# Mutating a minibinder against an acyl-CoA thioester hydrolase

The target is an acyl-CoA thioester hydrolase from Alphaproteobacteria, possibly a single domain of the protein. The binder is an 81-residue minibinder.

Target sequence: MDIPYLTPLPVDMLRRLGIPSDWNFGLADRVRFSELDALGHVNNAAYLSWFENVRLPYLAQARVTDYGPSAPRLVIAELGVRYLKEMLRGEVYVLTARTASYRNSSFQTDYAVFRITDSTAELTCSSRAAIVLRSRDGTGKLPIPDAAIAHFTRVDGATKET

Starting binder sequence: QARWSSKIIVLAAEFVRYYRYYKRRRAANGDDDDDDDDDDEDDELLDEALDDFLQKVRQDYDNYSDIDREELREVAVNFLQ

Computed backbone of the complex, before any changes:
């Protein structure tokens, strides 16, 4: 199977790779030598860079921002990571993202890393980030755009927090 | 509507992280002009780092040889502000 890297995968490709239907946004990549620790496993800090790599295009597709000159600031208020399985040089993986819940100016995004072997997907790492939209000058919170709320609910099944 | 492709956004984020490392490595190697650098020297360093980054990305991704350098630079500058 020919998997394009660093570009959103078609949803039907996510399913053919064995990624659960909970996830409708994903990017493929391959573990690089520079991402390894001294023991030959992916450095824990490298996963944070991977989550940024999938977060940025996800937020654009979800219509949170276009990263233009008047775009809001996106602040990570909280980040949790669960390291489930170690990964090695050259392994192919898919990074996934979705929004689980939202408030007026903040939302909780889930991320996952799926190692791909012979068109099967194995969860190796998961994460959740709390993201706050702030004005460009950083002085106040901004509401989530209506288009983004529509994407969160219609595509990702997100719920409004109480 | 997305202003830039997801591929360019991802590569720009990677480049911004690389550029910050590149600046620190230059300072640590004894070329320590941080105290009076003007904007022209920062632009030259950015372009040097971008060219080096793109050479490394091509080693990792054969099918990314057609990356639009100037578009990537534009997105990276936007992220650095």
């Amino acid at each position: 199977m020919d998997i394009p890297y660093l570009t959103p995968l078609p949803v039907d490709m996510l399913r053919r790779l064995g990624i659960p239907s909970d996830w409708n946004f994903g990017l493929a990549d391959r573990v690089r030598f520079s991402e390894l620790d001294a023991l030959g496993h992916v450095n824990n800090a490298a996963y944070l860079s991977w989550f940024e790599n999938v977060r940025l295009p996800y937020l654009a597709q979800a219509r949170v921002t276009d990263y233009g000159p008047s775009a809001p600031r996106l602040v990570i208020a909280e980040l949790g990571v669960r390291y489930l399985k170690e990964m090695l040089r050259g392994e192919v993986y898919v990074l996934t993202a979705r929004t689980a819940s939202y408030r007026n100016s903040s939302f909780q995004t889930d991320y996952a890393v799926f190692r791909i072997t012979d068109s099967t997907a194995e969860l190796t790492c998961s994460s959740r980030a709390a993201i706050v939209l702030r004005s460009r000058d950083g002085t106040g919170k901004l509401p989530i755009p209506d288009a983004a709320i529509a994407h969160f609910t219609r595509v990702d099944g997100a719920t409004k927090e109480t | 509507q997305a202003r830039w492709s997801s591929k360019i956004i991802v590569l720009a984020a990677e480049f911004v992280r690389y550029y910050r490392y590149y600046k620190r490595r230059r300072a640590a190697n004894g070329d320590d002009d941080d105290d009076d650098d003007d904007d022209d020297e920062d632009d030259e360093l950015l372009d040097e780092a971008l060219d080096d980054f793109l050479q490394k990305v091509r080693q990792d991704y054969d099918n990314y040889s057609d990356i639009d350098r100037e578009e990537l630079r534009e997105v990276a500058v936007n992220f650095l502000q």

The site on the target spans helical residues S49, E52, N53, L56, P57 and A60, strand residues L27 and D29, and loop residues Y5, L6, P8, R32, D66 to P69 and R136. All structures and binding effects here are model predictions, so experiments could show something different. Each candidate is made from, and compared with, the parent, meaning the best design so far.

## L11->V

L11, in the binder's first helix, rests against target L6. With valine there, the predicted effect is positive, and this candidate becomes the parent. V11 only grazes L6, binder V10 loses its contact with that residue, and binder R3 gains a hydrogen bond to the backbone of target Y67. The smaller side chain may let the helix settle differently.

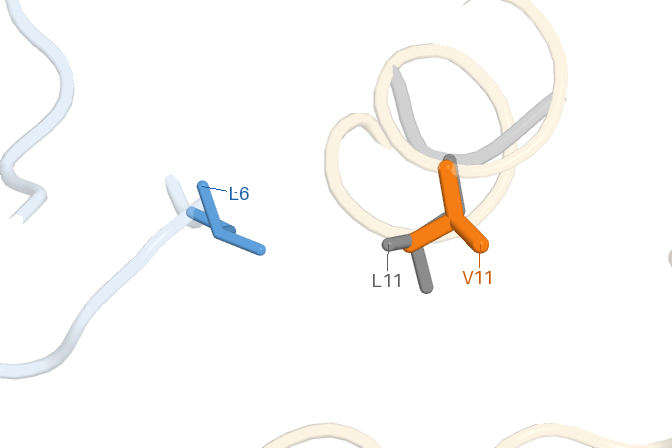
L11->V near target L6, with the old side chain gray, the new one orange and target residues blue. In every panel, a dashed line is a polar contact in that particular model; the discussion ignores those that don't recur across predictions.

## K7->Q and Y61->M

Binder K7, in the first helix, packs against target L6 and shares a backbone hydrogen bond with it. Binder loop residue Y61 touches target D29 and R32 and hydrogen-bonds to D29 and the R30 backbone. The pair has a negative predicted effect and is dropped. Q7 keeps the lysine's contacts, while M61 lies against target Y5, R30 and R32 without hydrogen bonds. Binder R3 and N78 also lose their bonds to the target Y67 backbone. Lost polar contacts may explain the decline, though either mutation could be responsible.

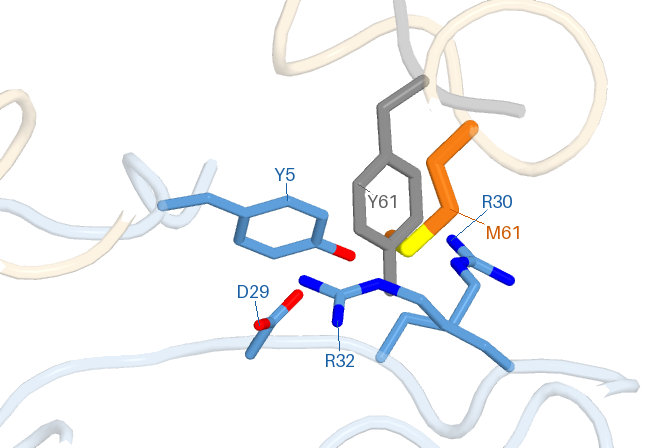
Y61->M among target Y5, D29, R30 and R32.

## D32->A and F79->L

Binder D32 sits in a loop with no lasting target contact, and F79, in the third helix, covers target L56 and Y67. The predicted effect is neutral, so the parent stays. L79 reaches the same two residues, suggesting that this patch accepts an aliphatic side chain. Elsewhere, binder R3 trades its bond to target Y67 for a salt bridge with D66.

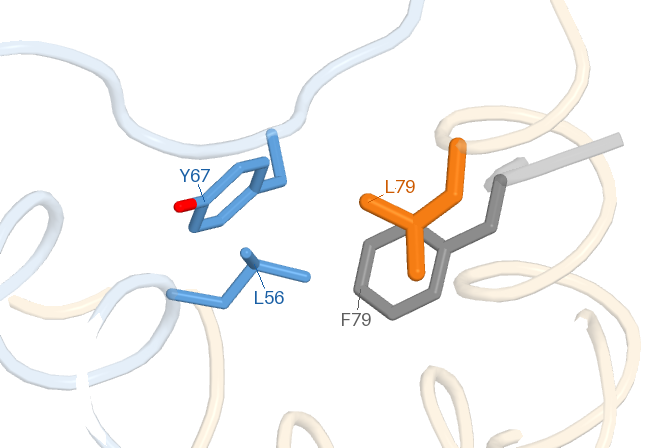
F79->L beside target L56 and Y67.

## E14->T

E14, in the binder's first helix, forms a salt bridge with target R32 and a hydrogen bond with N53, despite lying near the like-charged D29. Threonine has a strongly negative predicted effect and is not kept. T14 merely brushes N53, and probably lacks both the reach and the charge to engage R32.

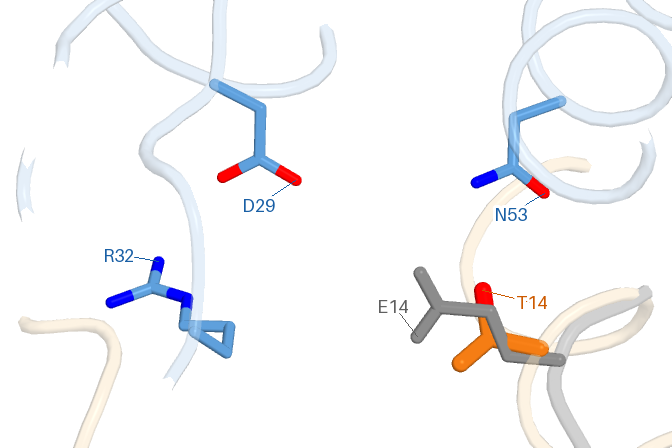
E14->T with target D29, R32 and N53.

## W4->F and Y21->A

Binder loop residue W4 leans on target Y67, while Y21, in the first helix, has no regular partner on the target. Together the mutations have a positive predicted effect and enter the parent. F4 still meets Y67, and A21 stays off the interface. Binder R3 switches from the Y67 backbone to target D66 and G68, forming a salt bridge with D66. A smaller ring might favor that shift, but it also occurred in the neutral D32->A and F79->L candidate, and neither mutation can be credited alone.

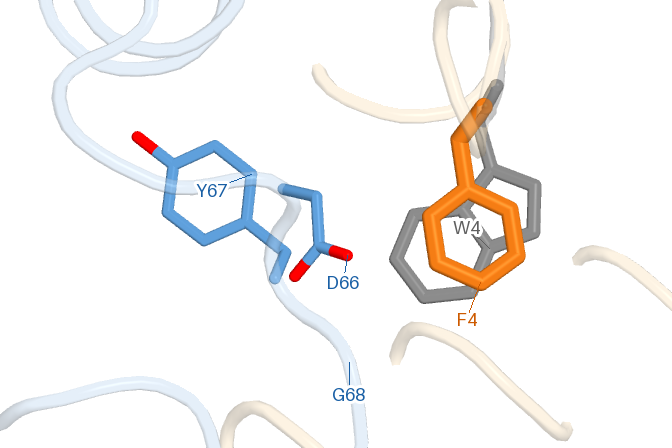
W4->F next to target D66, Y67 and G68.

## A2->L and R3->P

In the binder's N-terminal loop, A2 makes no consistent target contact, while R3 packs against target D66 and G68 and pairs with the D66 charge. The predicted effect is strongly negative, and the candidate is discarded. L2 reaches target A60, but P3 retains only packing with D66. Proline removes the positive charge and restricts the backbone, either of which could hurt.

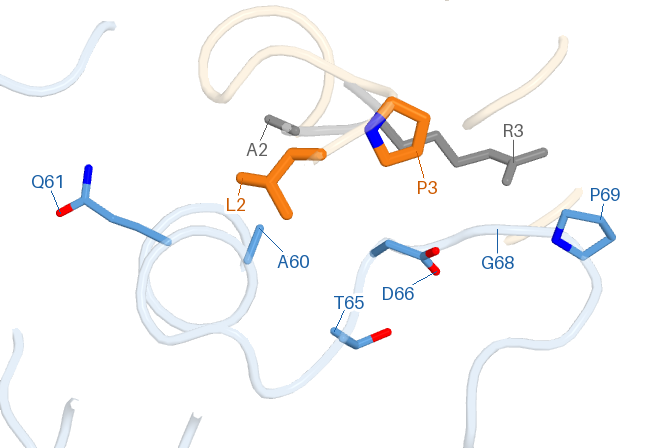
R3->P and A2->L near target A60, Q61, T65, D66, G68 and P69.

## S6->H and F79->Y

Binder S6, early in the first helix, touches target P8, and F79 sits on target L56 and Y67. The parent is retained, as the predicted effect is neutral. H6 adds packing with target F25, P57 and Q61 and a hydrogen bond to Q61. Y79 keeps the old contacts and hydrogen-bonds to target E52. Losses elsewhere, including the salt bridge from binder R3, may offset these gains.

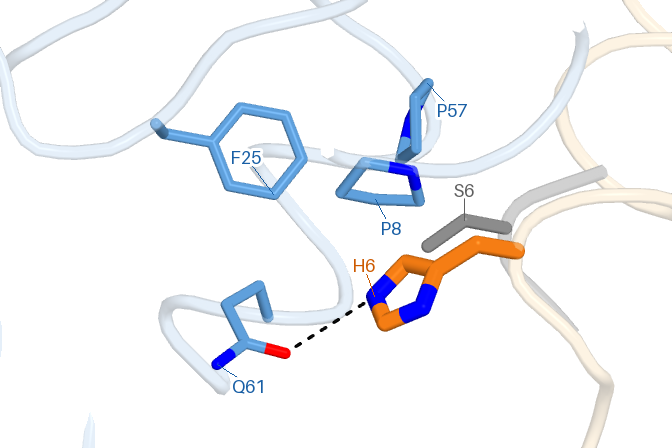
S6->H among target P8, F25, P57 and Q61.

## S6->A and D42->I

Binder S6 contacts target P8, whereas D42, in the second helix, has no stable target contact. Here the predicted effect is positive, and both mutations are carried forward. A6 still touches P8 and I42 gains no partner, so the contacts do not explain the result. Both new residues generally suit helices better than those they replace, which may steady the binder.

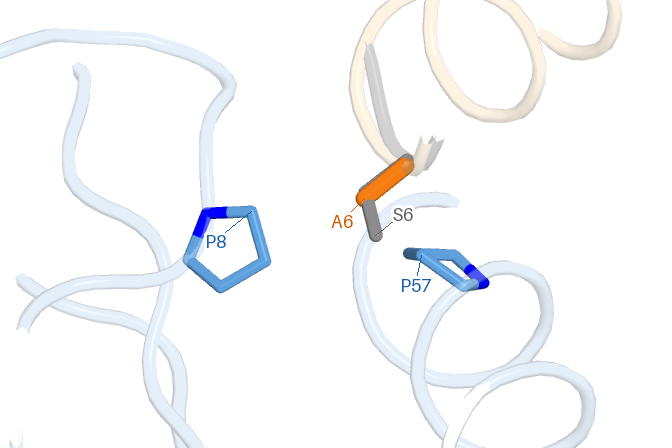
S6->A beside target P8 and P57.

## A2->L and D34->E

Neither of these binder loop residues, A2 and D34, holds a contact with the target. Mutating them is predicted to be neutral, and the parent stands. L2 skims target A60, Q61 and R63, and E34 remains uninvolved. Leucine appears tolerated, which points to R3->P as the likelier cause of the earlier loss.

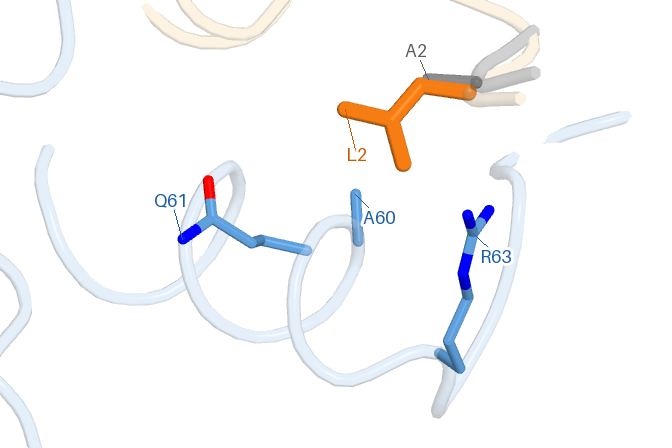
A2->L near target A60, Q61 and R63.

## R17->Q

R17, in the binder's first helix, packs against target S49, forms a salt bridge with E52 and hydrogen-bonds to N53. The predicted effect of glutamine is strongly negative, so arginine stays. Q17 hydrogen-bonds to all three residues, and binder R20 takes up a salt bridge with E52, while binder R3 loses its own with target D66. Neutral hydrogen bonds seem a poor substitute for a positive charge at position 17.

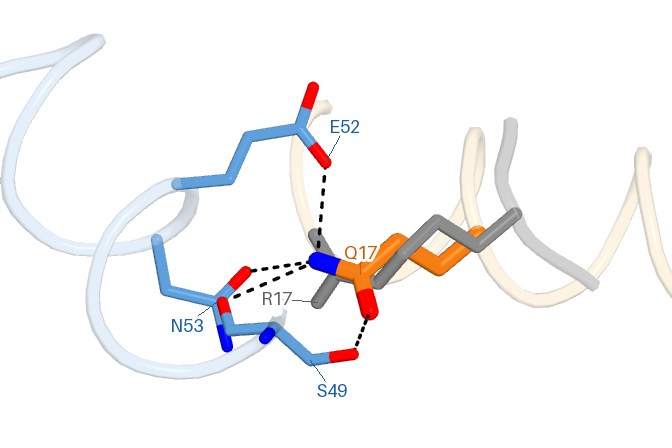
R17->Q facing target S49, E52 and N53.

## V11->I and Y64->A

Binder V11 lightly touches target L6. Y64, in a binder loop, packs against L6 and hydrogen-bonds to target R32. This combination has a strongly negative predicted effect and is set aside. It yields no reliable bound arrangement, so new contacts cannot be read. Removing the tyrosine's ring and hydroxyl is a plausible cause, but the bulkier I11 may contribute.

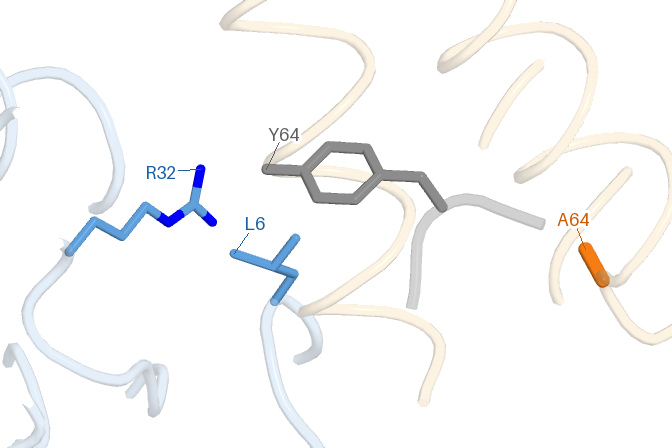
Y64->A near target L6 and R32, with the candidate laid onto the parent's pose.

## E14->R

Binder E14 pairs with target R32 and sits close to target D29. Reversing its charge produces a strongly negative predicted effect, and the parent keeps glutamate. R14 forms a salt bridge with D29 and touches target L6, but puts a positive charge beside R32, which also loses its hydrogen bond from binder Y64. Complementing R32 appears to matter more than complementing D29.

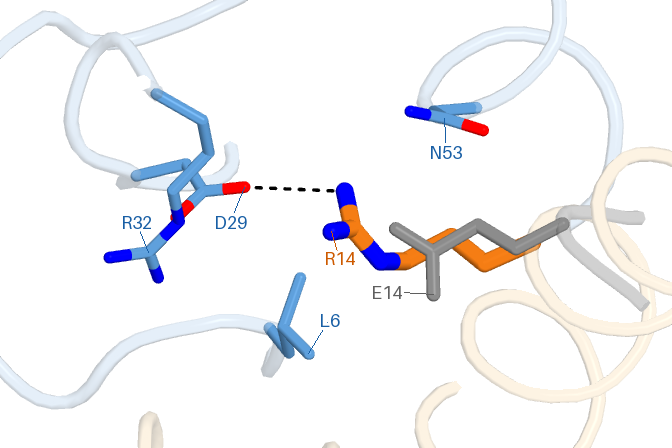
E14->R among target L6, D29, R32 and N53.

## K7->Q

Binder K7 lies against target L6. Made alone, this mutation has a negative predicted effect and is not adopted. Q7 has only a faint contact with L6, and new hydrogen bonds from binder E14 to target N53 and from the binder N78 backbone to target R136 do not compensate. Lysine's longer hydrocarbon stem may suit leucine better, although Q7 kept that packing when paired with Y61->M, so the reason is uncertain.

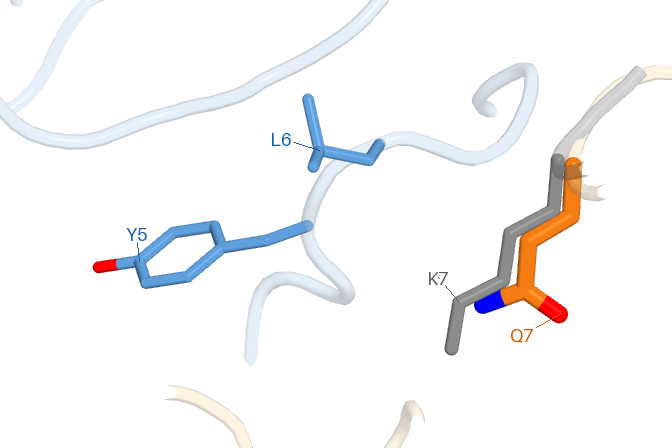
K7->Q beside target Y5 and L6.

## V10->F and R17->E

In the binder's first helix, V10 fits against target N53 and P57, and R17 engages target S49, E52 and N53. The predicted effect is strongly negative, and neither mutation is kept. The candidate cannot be placed on the target with confidence. E17 would face the like-charged E52, and F10 may be too large for its space, but their contributions cannot be separated.

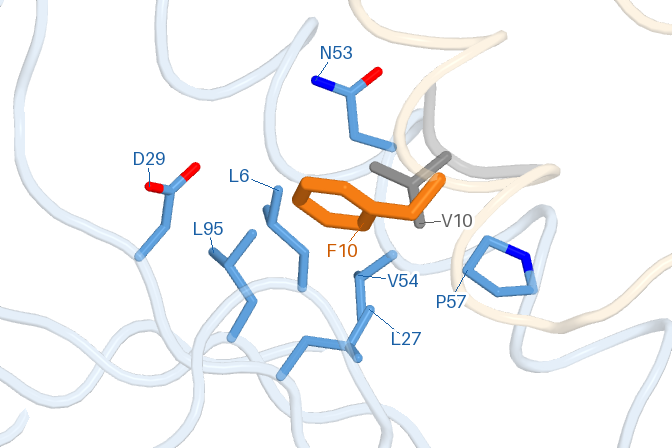
V10->F amid target L6, L27, D29, N53, V54, P57 and L95.

## E14->M and D39->E

Binder E14 supplies the salt bridge to target R32, while D39, in the second helix, has no persistent target contact. A negative predicted effect leaves the parent in place. M14 packs against target L6, E39 makes no contact, and binder Y64 loses its hydrogen bond to R32. The loss is milder than with threonine or arginine, perhaps because hydrophobic packing partly offsets the missing salt bridge.

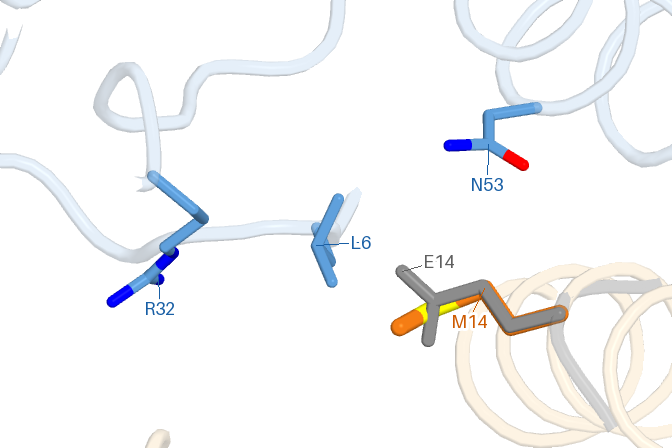
E14->M with target L6, R32 and N53.

## Y64->W and F79->W

Binder Y64 touches target L6 and hydrogen-bonds to R32, and binder F79 covers target L56 and Y67. With tryptophan at both positions, the predicted effect is strongly negative, and the candidate is dropped. Both rings keep the packing partners, but the bond to R32 disappears, as do binder R3's salt bridge and K7's contact with target L6. The missing hydroxyl or the added bulk could be responsible.

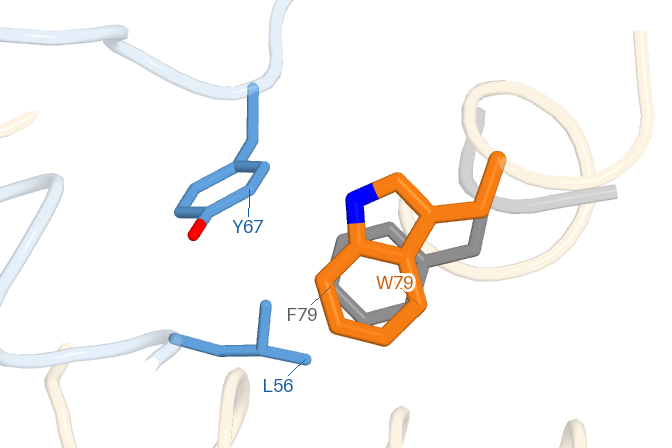
F79->W against target L56 and Y67.

## Q81->N

Q81, the binder's C-terminal residue, hydrogen-bonds to target R136. Shortening it is neutral in its predicted effect, and the parent is unchanged. N81 only brushes target R73 and R136, suggesting that this terminal hydrogen bond contributes little.

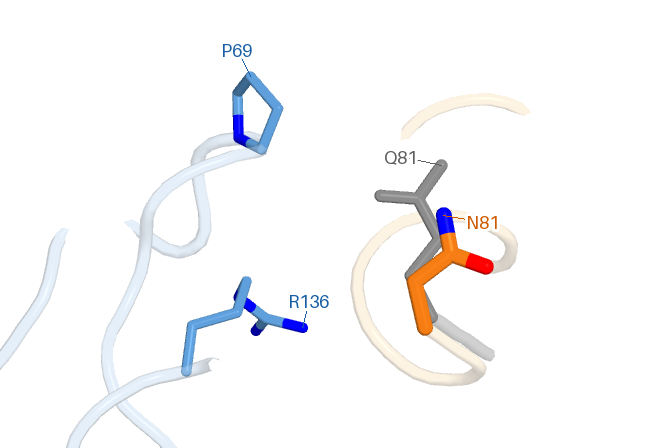
Q81->N near target P69 and R136.

## R3->Q and R17->A

Binder R3 and R17 form salt bridges with target D66 and E52, respectively, and also pack against nearby residues. Replacing both gives a strongly negative predicted effect, so both arginines stay. No dependable pose emerges. Losing two charge pairs probably explains this, though the result for R17->Q suggests that losing R17 could do much of the damage.

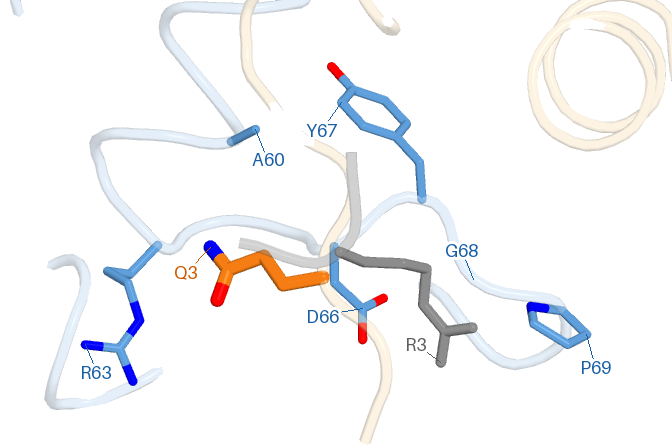
R3->Q near target A60, R63, D66, Y67, G68 and P69.

## The resulting design

The best design carries W4->F, S6->A, L11->V, Y21->A and D42->I. Relative to the start, the predicted effect is strongly positive, and the interface is modelled with confidence.

Final binder sequence: QARFSAKIIVVAAEFVRYYRAYKRRRAANGDDDDDDDDDDEIDELLDEALDDFLQKVRQDYDNYSDIDREELREVAVNFLQ

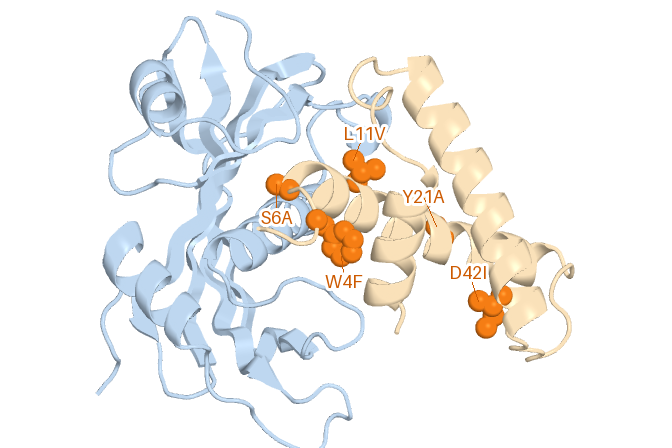
The whole final complex, with the target pale blue, the binder pale orange and side chains that differ from the start as orange spheres.

## What this target wants from a binder

The predictions most clearly favor two charges on the binder's first helix: glutamate at 14 facing target R32, and arginine at 17 facing target S49, E52 and N53. Arginine at 3, opposite target D66, and tyrosine at 64, between target L6 and R32, also appear valuable, though they were only mutated alongside other positions.

Around these, the favored design uses modest nonpolar side chains. Binder A6 meets target P8, V10 meets N53 and P57, and F4, I9 and F79 cover the patch around L56 and Y67. Near target L6, valine is preferred to leucine at binder position 11, and lysine to glutamine at 7. Binder Y61 packs against target R32, and N78 hydrogen-bonds to the target Y67 backbone. Position 79 appears to tolerate leucine or tyrosine, and positions 2 and 81 show some freedom.

The predictions argue against neutralizing or reversing the charges at binder positions 14 and 17, even in exchange for new contacts. Proline at 3, phenylalanine at 10, alanine at 64 and tryptophan at 64 or 79 also merit caution, since each appears only in a pair predicted to bind much worse.